# Substitutions in a nanobody modelled against a clostridial DUF1659 protein

The starting design was a 119-residue nanobody set against a DUF1659 domain-containing protein from Clostridium. Every structure and binding effect described here was computed, not measured.

Target sequence: MIIDNLKSLSLTIEIENGVNSKGEKIFKKRTFSGIRLDAPYENIYNVADAISEILETETGEFLLNKTISIEKTLDEE

Starting nanobody: QVKLEESGGGLVQAGRSLRLSCAASEHFSRLNNIGWFRQAPGKERESVAVILLVIDGTSYADSVKGRFTISRDNAKKTLYLQMNSLKPEDTAVYYCAARRIGSDGKLSWGQGTQVTVSS

Predicted starting complex, target first:
């Protein structure tokens, strides 16, 4: 049987960083590492939203990065 | 608003280390986030390192990753910045800033502490 375990959680916020030659908005990424593994998505979203207000700039996506280990169990023997 | 007081700045040779402290007037449980910012002469103020206190997220500017470490002591209501491998480009006034839970999104700022890195 294959199981997984969440090992780490980070939040990346896209922050407006000017426009390209076609007038399209471009974004840079700011990543916050070491997020509590038990943090509810509502708390993560609310914190991310408040950061964009503090920066006084437009934000793009809020991206949640997960690192998950996978392993095979042998307990069925 | 939270009152913030920085200390620990000074003149230091390139390659050496400094540790900055920021004393807060309130417990960190009343803050959304807290961090270090810096402003060099003739440049805009930039974020150096930030803690998202509600979710324990930490972020660094690319220019300081691997050299600077943000940390805190909740009991002492004190934020720290350990600055290793200092470069002349790190010369700036360093500010502590924090946002209270329930505020209108504005940061409260300390008065700043000067860090000067000589070559």
């Amino acid at each position: 049987m294959i199981i997984d375990n969440l090992k780490s959680l980070s939040l990346t916020i896209e922050i407006e960083n000017g426009v390209n030659s076609k007038g399209e908005k471009i974004f840079k990424k700011r990543t916050f590492s070491g997020i509590r593994l038990d943090a509810p998505y509502e708390n993560i979203y609310n914190v991310a939203d408040a950061i964009s207000e503090i920066l006084e700039t437009e934000t793009g996506e809020f991206l949640l990065n997960k690192t998950i280990s996978i392993e095979k169990t042998l307990d069925e023997e | 608003q939270v009152k913030l007081e920085e200390s620990g700045g000074g003149l230091v040779q390139a390659g050496r280390s400094l540790r900055l402290s920021c004393a807060a007037s309130e417990h960190f449980s009343r803050l959304n986030n807290i961090g270090w910012f810096r402003q060099a002469p003739g440049k805009e103020r930039e974020s150096v390192a930030v803690i998202l206190l509600v979710i324990d997220g930490t972020s660094y500017a690319d220019s300081v990753k691997g050299r600077f470490t943000i940390s805190r002591d909740n009991a002492k209501k004190t934020l720290y910045l350990q600055m290793n491998s200092l470069k002349p480009e790190d010369t700036a006034v360093y500010y502590c800033a924090a946002r209270r839970i329930g505020s209108d999104g504005k940061l409260s700022w300390g008065q700043g502490t000067q860090v000067t890195v000589s070559s």

Numbering is sequential along each chain rather than by an antibody scheme, and all substitutions were in the binder.

CDR2 made most of the starting contacts. Binder Val50, Leu52, Val54 and Ile55 covered a largely hydrophobic patch that included target Phe32, Ile35, Val47 and Ile51. Binder residues from Val54 to Ser59 formed hydrogen bonds along the target strand and loop between Arg30 and Arg36. Framework Ser47 also bonded to target Arg30, and CDR3 Leu107 rested on the helix at target Ile54.

## 1. R99I

Arg99 in CDR3 only grazed target Ala50 and Ile54. With R99I, predicted affinity worsened. No reliable pose emerged, and the sparse original contacts did not explain why.

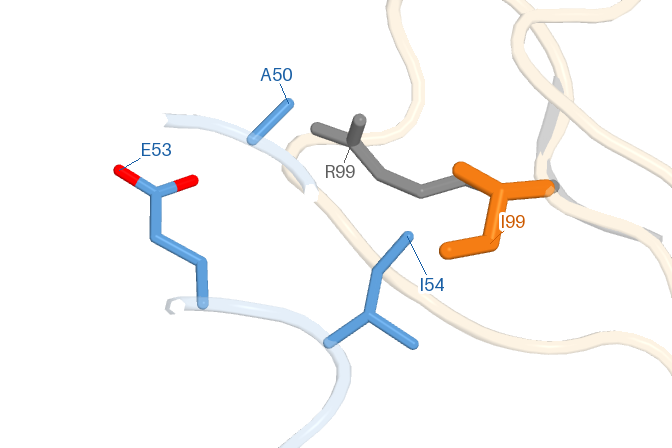
R99I overlaid on the earlier pose near target Ala50, Glu53 and Ile54, with the old side chain gray, the new one orange and target residues blue. These views use one predicted model apiece and draw its polar contacts as dashes; the description keeps to bonds found in a majority of the models.

## 2. G57L/T58H

Gly57 lay lightly against target Phe32, Ser33 and Ile35, while Thr58 paired its backbone with target Ser33. G57L/T58H was predicted to bind more weakly than the starting design. Its placement was uncertain. Leucine may have crowded the strand, although histidine could also have contributed.

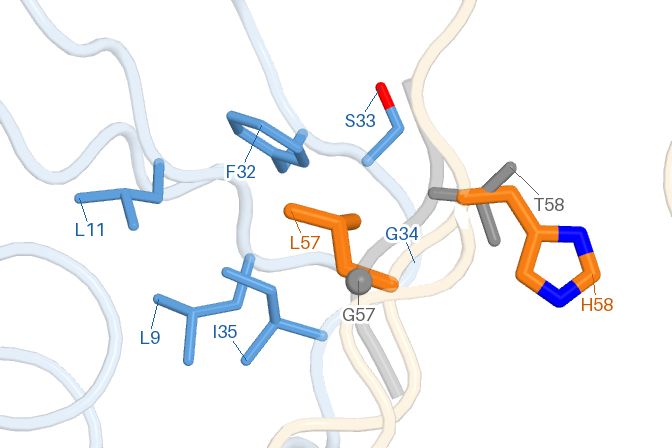
G57L/T58H overlaid on the earlier pose beside target Phe32, Ser33, Gly34 and Ile35.

## 3. L52M/I55L

Leu52 packed against target Phe32, Val47 and Ile51. Ile55 nestled among target Ile35, Ala39, Asn43, Ile44 and Val47 and made a backbone hydrogen bond with target Arg36. Adopting L52M/I55L gave a predicted loss of binding. No dependable pose formed. Both replacements were hydrophobic, suggesting that shape mattered at one or both sites.

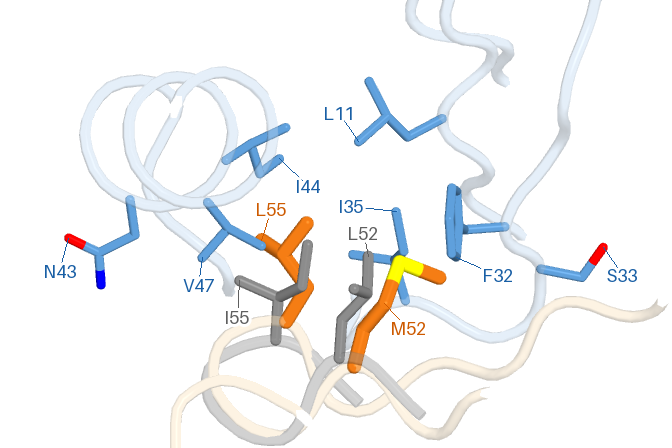
L52M/I55L overlaid on the earlier pose among target Phe32, Ile35, Ile44 and Val47.

## 4. I55F/R99I

Ile55 filled the pocket between the target's loop and helix, whereas Arg99 skimmed the helix. The computed effect of I55F/R99I was negative. The binder could not be placed with confidence. R99I had done the same alone, so phenylalanine's part was unclear.

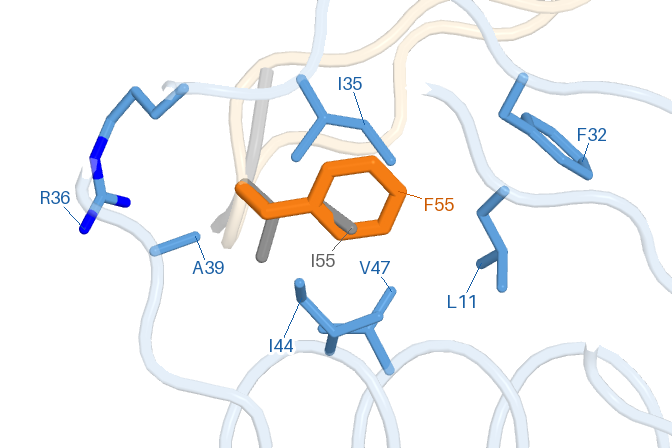
I55F overlaid on the earlier pose near target Ile35, Ala39, Ile44 and Val47.

## 5. T58P

The backbone of Thr58 was hydrogen-bonded to that of target Ser33. T58P was predicted to reduce binding. The model found no convincing pose. Proline lacks an amide hydrogen and restricts the backbone, and either property could have disrupted the strand pairing.

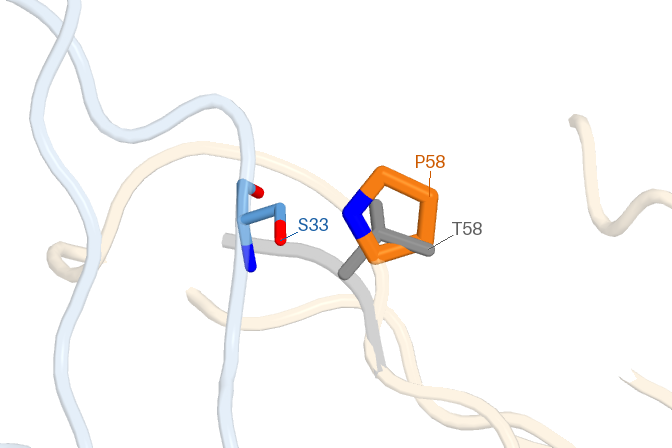
T58P overlaid on the earlier pose opposite target Ser33.

## 6. R99S/L107R

Leu107 leaned on target Ile54, which Arg99 also brushed. In the model, the R99S/L107R form performed worse than the starting design. Its pose was unresolved. Putting a charge against a hydrophobic helix face was a plausible cost, but the substitutions were not separated.

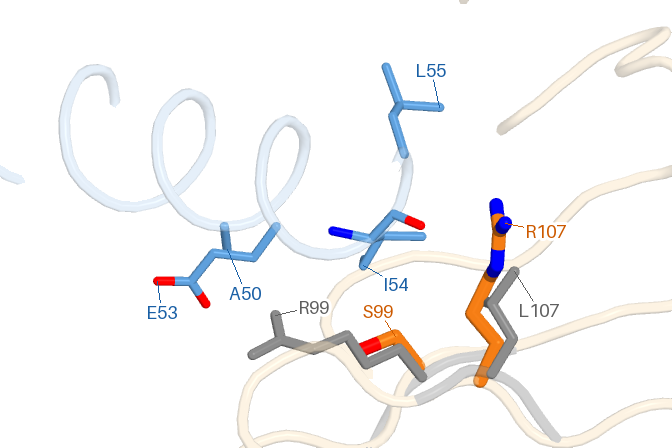
R99S/L107R overlaid on the earlier pose near target Ala50, Glu53, Ile54 and Leu55.

## 7. G57F

Gly57 sat close to target Phe32, Ser33 and Ile35 with little contact. With G57F, predicted affinity fell. No trustworthy pose remained, probably because the space beside the strand could not hold an aromatic ring.

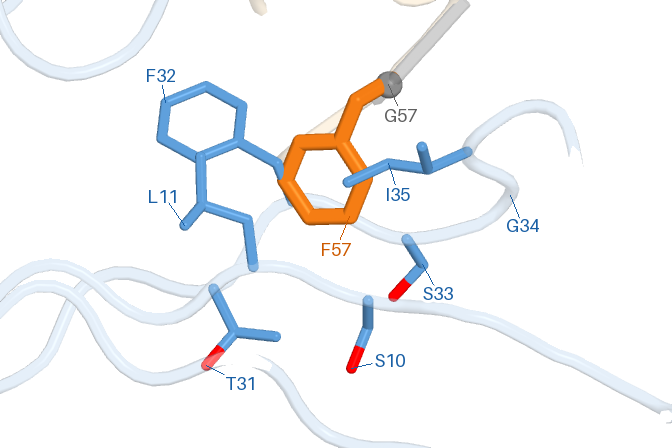
G57F overlaid on the earlier pose beside target Leu11, Phe32, Ser33 and Ile35.

## 8. V54I/D56G

Val54 touched target Val47 and bonded through its backbone to target Arg36, against which Asp56 packed. V54I/D56G was predicted to bind more strongly than the starting design and became the best design so far.

Binder Ile54 kept the hydrogen bond but not the packing, and Gly56 only brushed the target loop. Binder Gly57 gained a backbone hydrogen bond with target Gly34, although binder Glu44 came near the like-charged target Glu56. Glycine's flexibility may have let CDR2 pair more fully with the target, but neither substitution was tested alone.

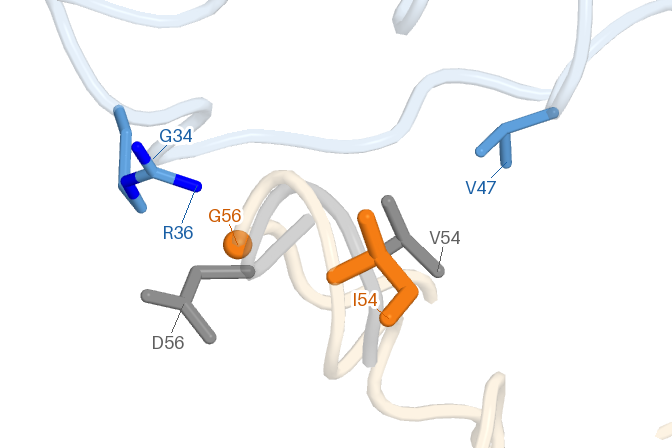
V54I/D56G with target Gly34, Arg36 and Val47.

## 9. I54V/I55L

Binder Ile54 and Ile55 both made backbone bonds to target Arg36, and Ile55 occupied the pocket. Introducing I54V/I55L brought a large predicted loss of binding. No reliable pose was found. Valine had been accommodated in the starting design, which pointed toward leucine's different branching without proving it responsible.

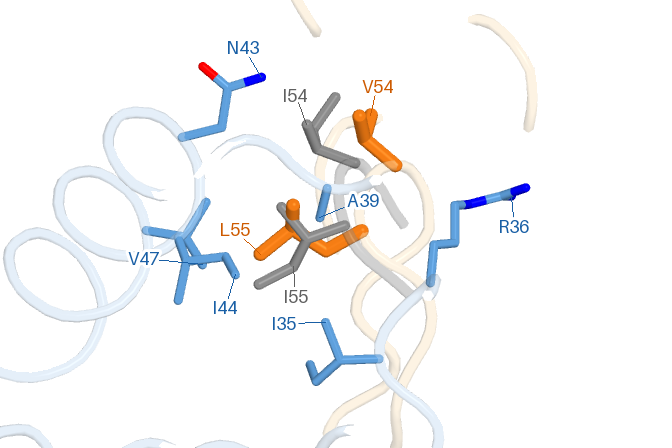
I54V/I55L near target Ile35, Arg36, Ile44 and Val47.

## 10. N33S/G105K

Asn33 in CDR1 had no consistent target contact, and Gly105 in CDR3 just reached target Ile54. The computed effect of N33S/G105K was positive, and both substitutions were carried forward.

Binder Ser33 grazed target Ile54, and Lys105 grazed target Glu53. Binder Phe37 now packed against target Ile54, and the close approach of the two glutamates disappeared. The gain may have reflected this resettling or lysine's charge near an acidic residue, with neither substitution isolated.

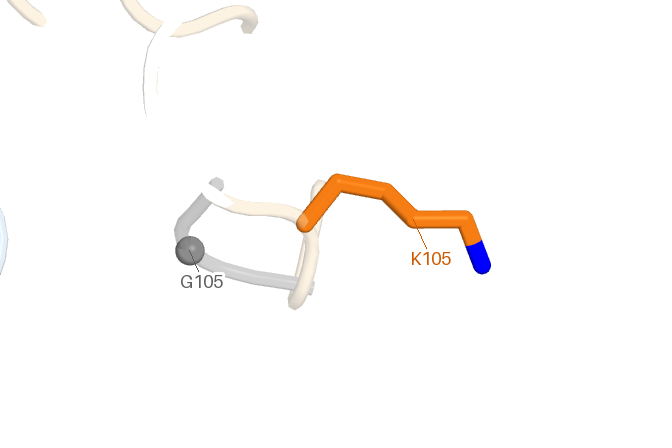
G105K with the previous binder overlaid on the new pose and no target residue near enough to draw.

## 11. I55Y/G56T

Ile55 sat in its pocket, and Gly56 skirted target Gly34, Ile35 and Arg36. I55Y/G56T was predicted to reduce binding sharply. The pose became uncertain. Tyrosine may have overfilled the pocket, or threonine may have stiffened the turn.

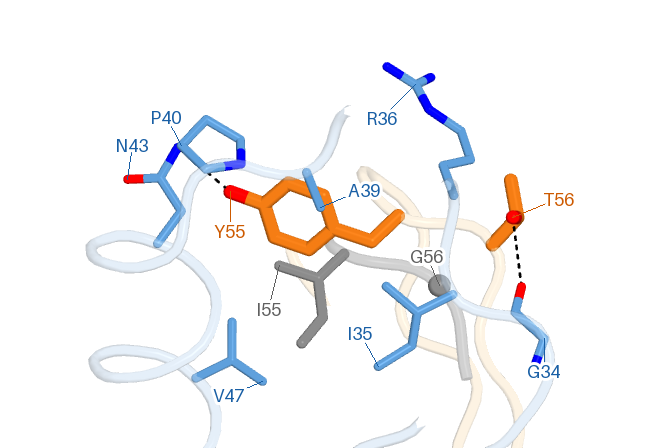
I55Y/G56T near target Gly34, Ile35, Arg36, Ala39 and Val47.

## 12. I54V/G57Y

Binder Ile54 and Gly57 made backbone bonds to target Arg36 and Gly34, respectively. The I54V/G57Y form was modelled as far worse than the best design so far. It had no dependable pose. Crowding by tyrosine would be consistent with the result for G57F alone.

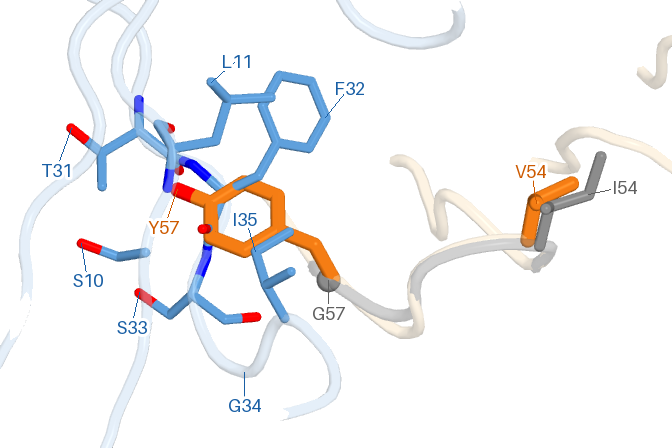
I54V/G57Y overlaid on the earlier pose near target Phe32, Ser33, Gly34 and Ile35.

## 13. N32R/G57A

Asn32 in CDR1 brushed target Ile54, and Gly57 paired with target Gly34. With N32R/G57A, predicted affinity worsened.

Arg32 made only slight contact with the target helix. Ala57 packed against target Phe32 and Ile35, but the bond to target Gly34 was gone. Binder Ile54 gained contact with target Val47, while binder Val50 lost target Phe32. Even a methyl group may have pushed the backbones apart, although arginine's share was unknown.

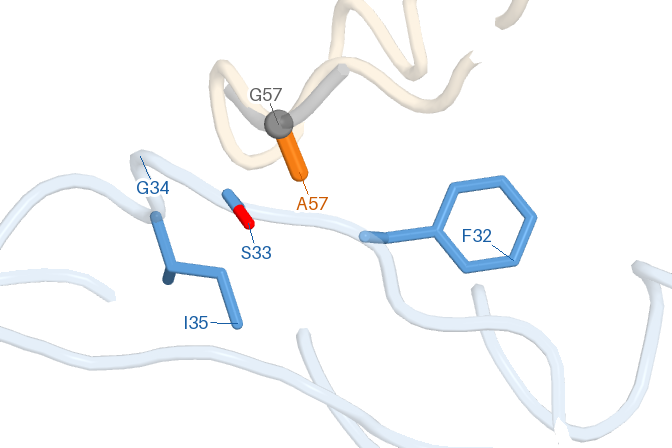
G57A beside target Phe32, Ser33, Gly34 and Ile35.

## 14. S59A

Ser59 hydrogen-bonded to target Arg30 and the backbone of target Thr31, and packed against target Arg30 and Phe32. S59A was predicted to bind much more weakly than the best design so far. No convincing pose survived. Because only a hydroxyl was removed, its hydrogen bonding probably anchored this end of CDR2.

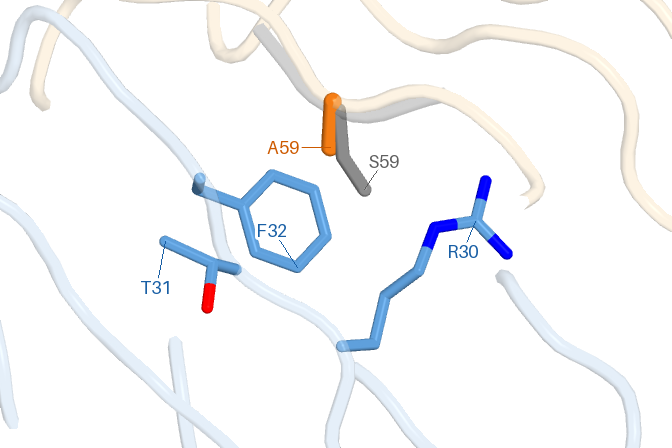
S59A overlaid on the earlier pose near target Arg30, Thr31 and Phe32.

## 15. R99Y

In the best design so far, Arg99 formed a salt bridge with target Glu53. Taking on R99Y gave a predicted improvement in binding, and it was retained.

Tyr99 gave up the salt bridge and packed against target Ala50 and Ile54. Binder Ile54 regained target Val47, while binder Phe37 left target Ile54 and binder Tyr60 lost a backbone bond to target Arg30. The ring probably covered the helix better than arginine had. Isoleucine had fared worse in the starting design, so reach and shape may have mattered beyond hydrophobicity.

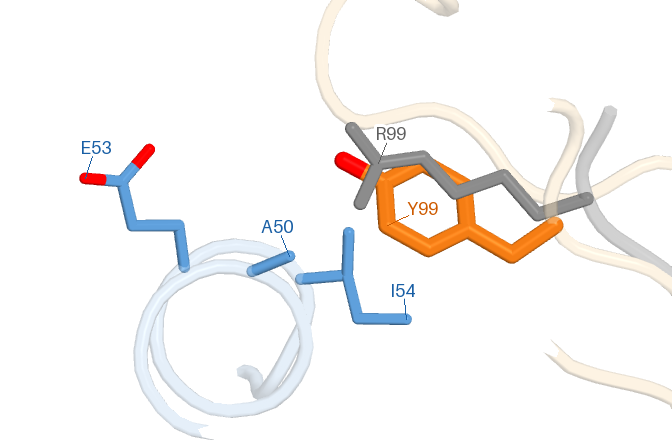
R99Y against target Ala50, Glu53 and Ile54.

## 16. N32Y/L52Q

Asn32 lightly touched target Val47 and Ala50, and Leu52 packed against target Phe32, Val47 and Ile51. The computed effect of N32Y/L52Q was strongly negative.

Tyr32 made no lasting contact, Gln52 kept only target Phe32, and binder Ile54 lost target Val47. Binder Lys105 gained a salt bridge to target Asp49 and contact with target Ala50, and binder Leu53 bonded to target Arg36. These gains apparently could not offset a polar amide in the hydrophobic patch, though tyrosine may also have contributed.

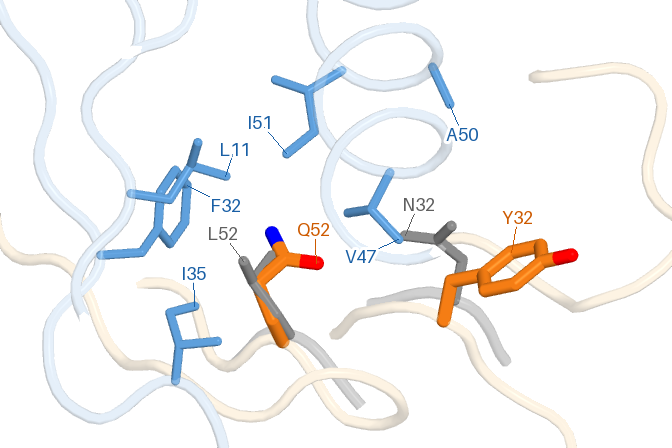
N32Y/L52Q near target Phe32, Val47, Ala50 and Ile51.

## 17. L52D/S59A

Leu52 covered the hydrophobic patch, and Ser59 bonded to target Arg30 and Thr31. L52D/S59A was predicted to reduce binding greatly. The binder could not be reliably placed. S59A alone had already been costly, and burying a carboxylate probably added a penalty.

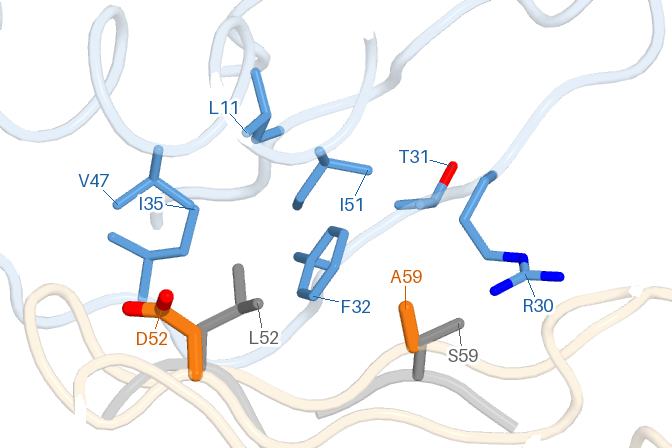
L52D/S59A near target Arg30, Thr31, Phe32, Val47 and Ile51.

## 18. I54W/G56L

Binder Ile54 touched target Val47 and bonded to target Arg36, while Gly56 skimmed the target loop. In the model, the I54W/G56L form performed far worse than the best design so far.

Trp54 packed against target Asn43 and Val47, and Leu56 against target Arg36. However, the backbone bonds from binder position 54 to target Arg36 and from binder Gly57 to target Gly34 were both lost. The added bulk seemed to trade backbone pairing for less useful packing.

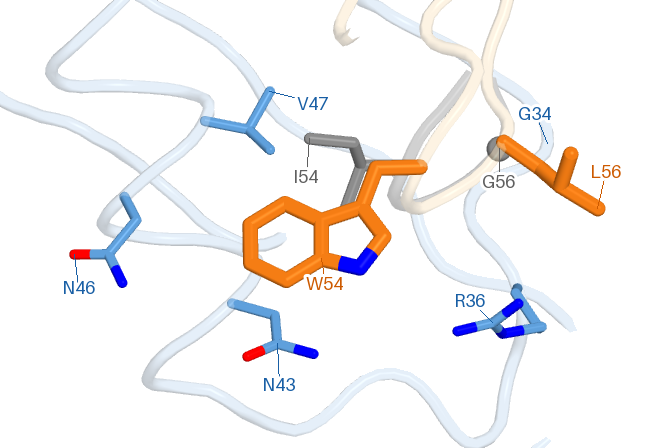
I54W/G56L near target Gly34, Arg36, Asn43 and Val47.

## 19. I55W/T58I

Ile55 filled the pocket, and Thr58 paired with target Ser33. With I55W/T58I, predicted affinity dropped steeply. No credible pose formed. Tryptophan was probably too large for the pocket, although an effect of Ile58 could not be excluded.

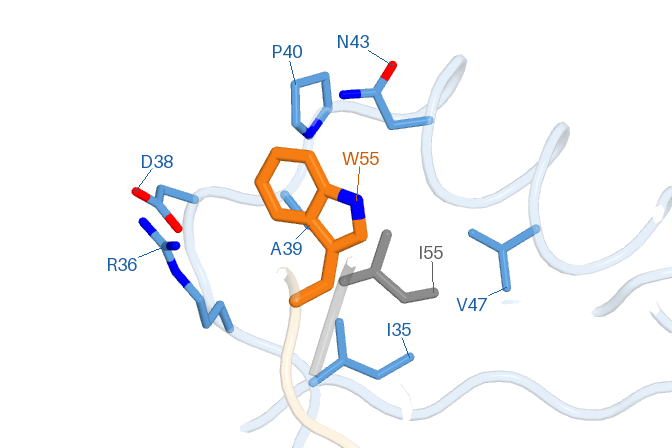
I55W near target Ile35, Arg36, Ala39, Asn43 and Val47.

## Final design and what the target favored

The best design overall came from step 15 and carried N33S/V54I/D56G/R99Y/G105K. It was predicted to bind far better than the start, with moderate confidence in the interface.

Final nanobody: QVKLEESGGGLVQAGRSLRLSCAASEHFSRLNSIGWFRQAPGKERESVAVILLIIGGTSYADSVKGRFTISRDNAKKTLYLQMNSLKPEDTAVYYCAAYRIGSDKKLSWGQGTQVTVSS

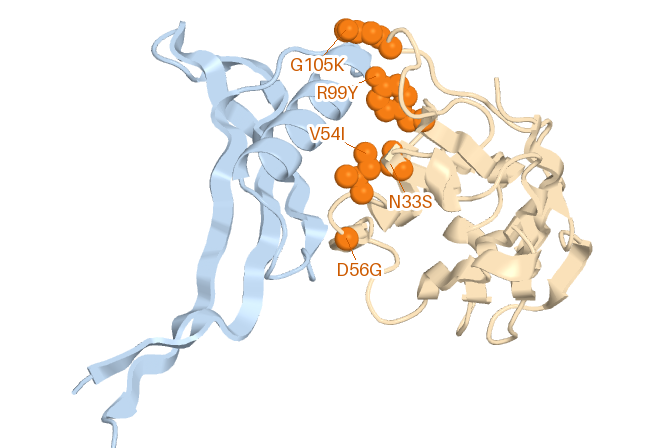
The final complex, with the target pale blue, the binder pale orange and side chains that differ from the start as orange spheres.

The predictions favored a CDR2 whose backbone ran close along the target, with binder Ile54 and Ile55 bonded to target Arg36, binder Gly57 to target Gly34, and binder Thr58 to target Ser33. Glycines at binder positions 56 and 57 accompanied this pairing, and the hydroxyl of binder Ser59 appeared to secure it at target Arg30 and Thr31.

The hydrophobic patch favored aliphatic side chains of the right shape, notably binder Leu52 and Ile55, although these were only ever replaced alongside another substitution. The helix face at target Ala50 and Ile54 favored tyrosine at binder position 99, with binder Leu107 alongside and binder Lys105 against target Glu53.

Single substitutions argued against bulk at binder position 57, proline at 58, loss of the hydroxyl at 59 and isoleucine at 99. Paired substitutions argued, less directly, against polar residues at 52, aromatic rings at 54 or 55, larger residues at 56 and a charge at 107.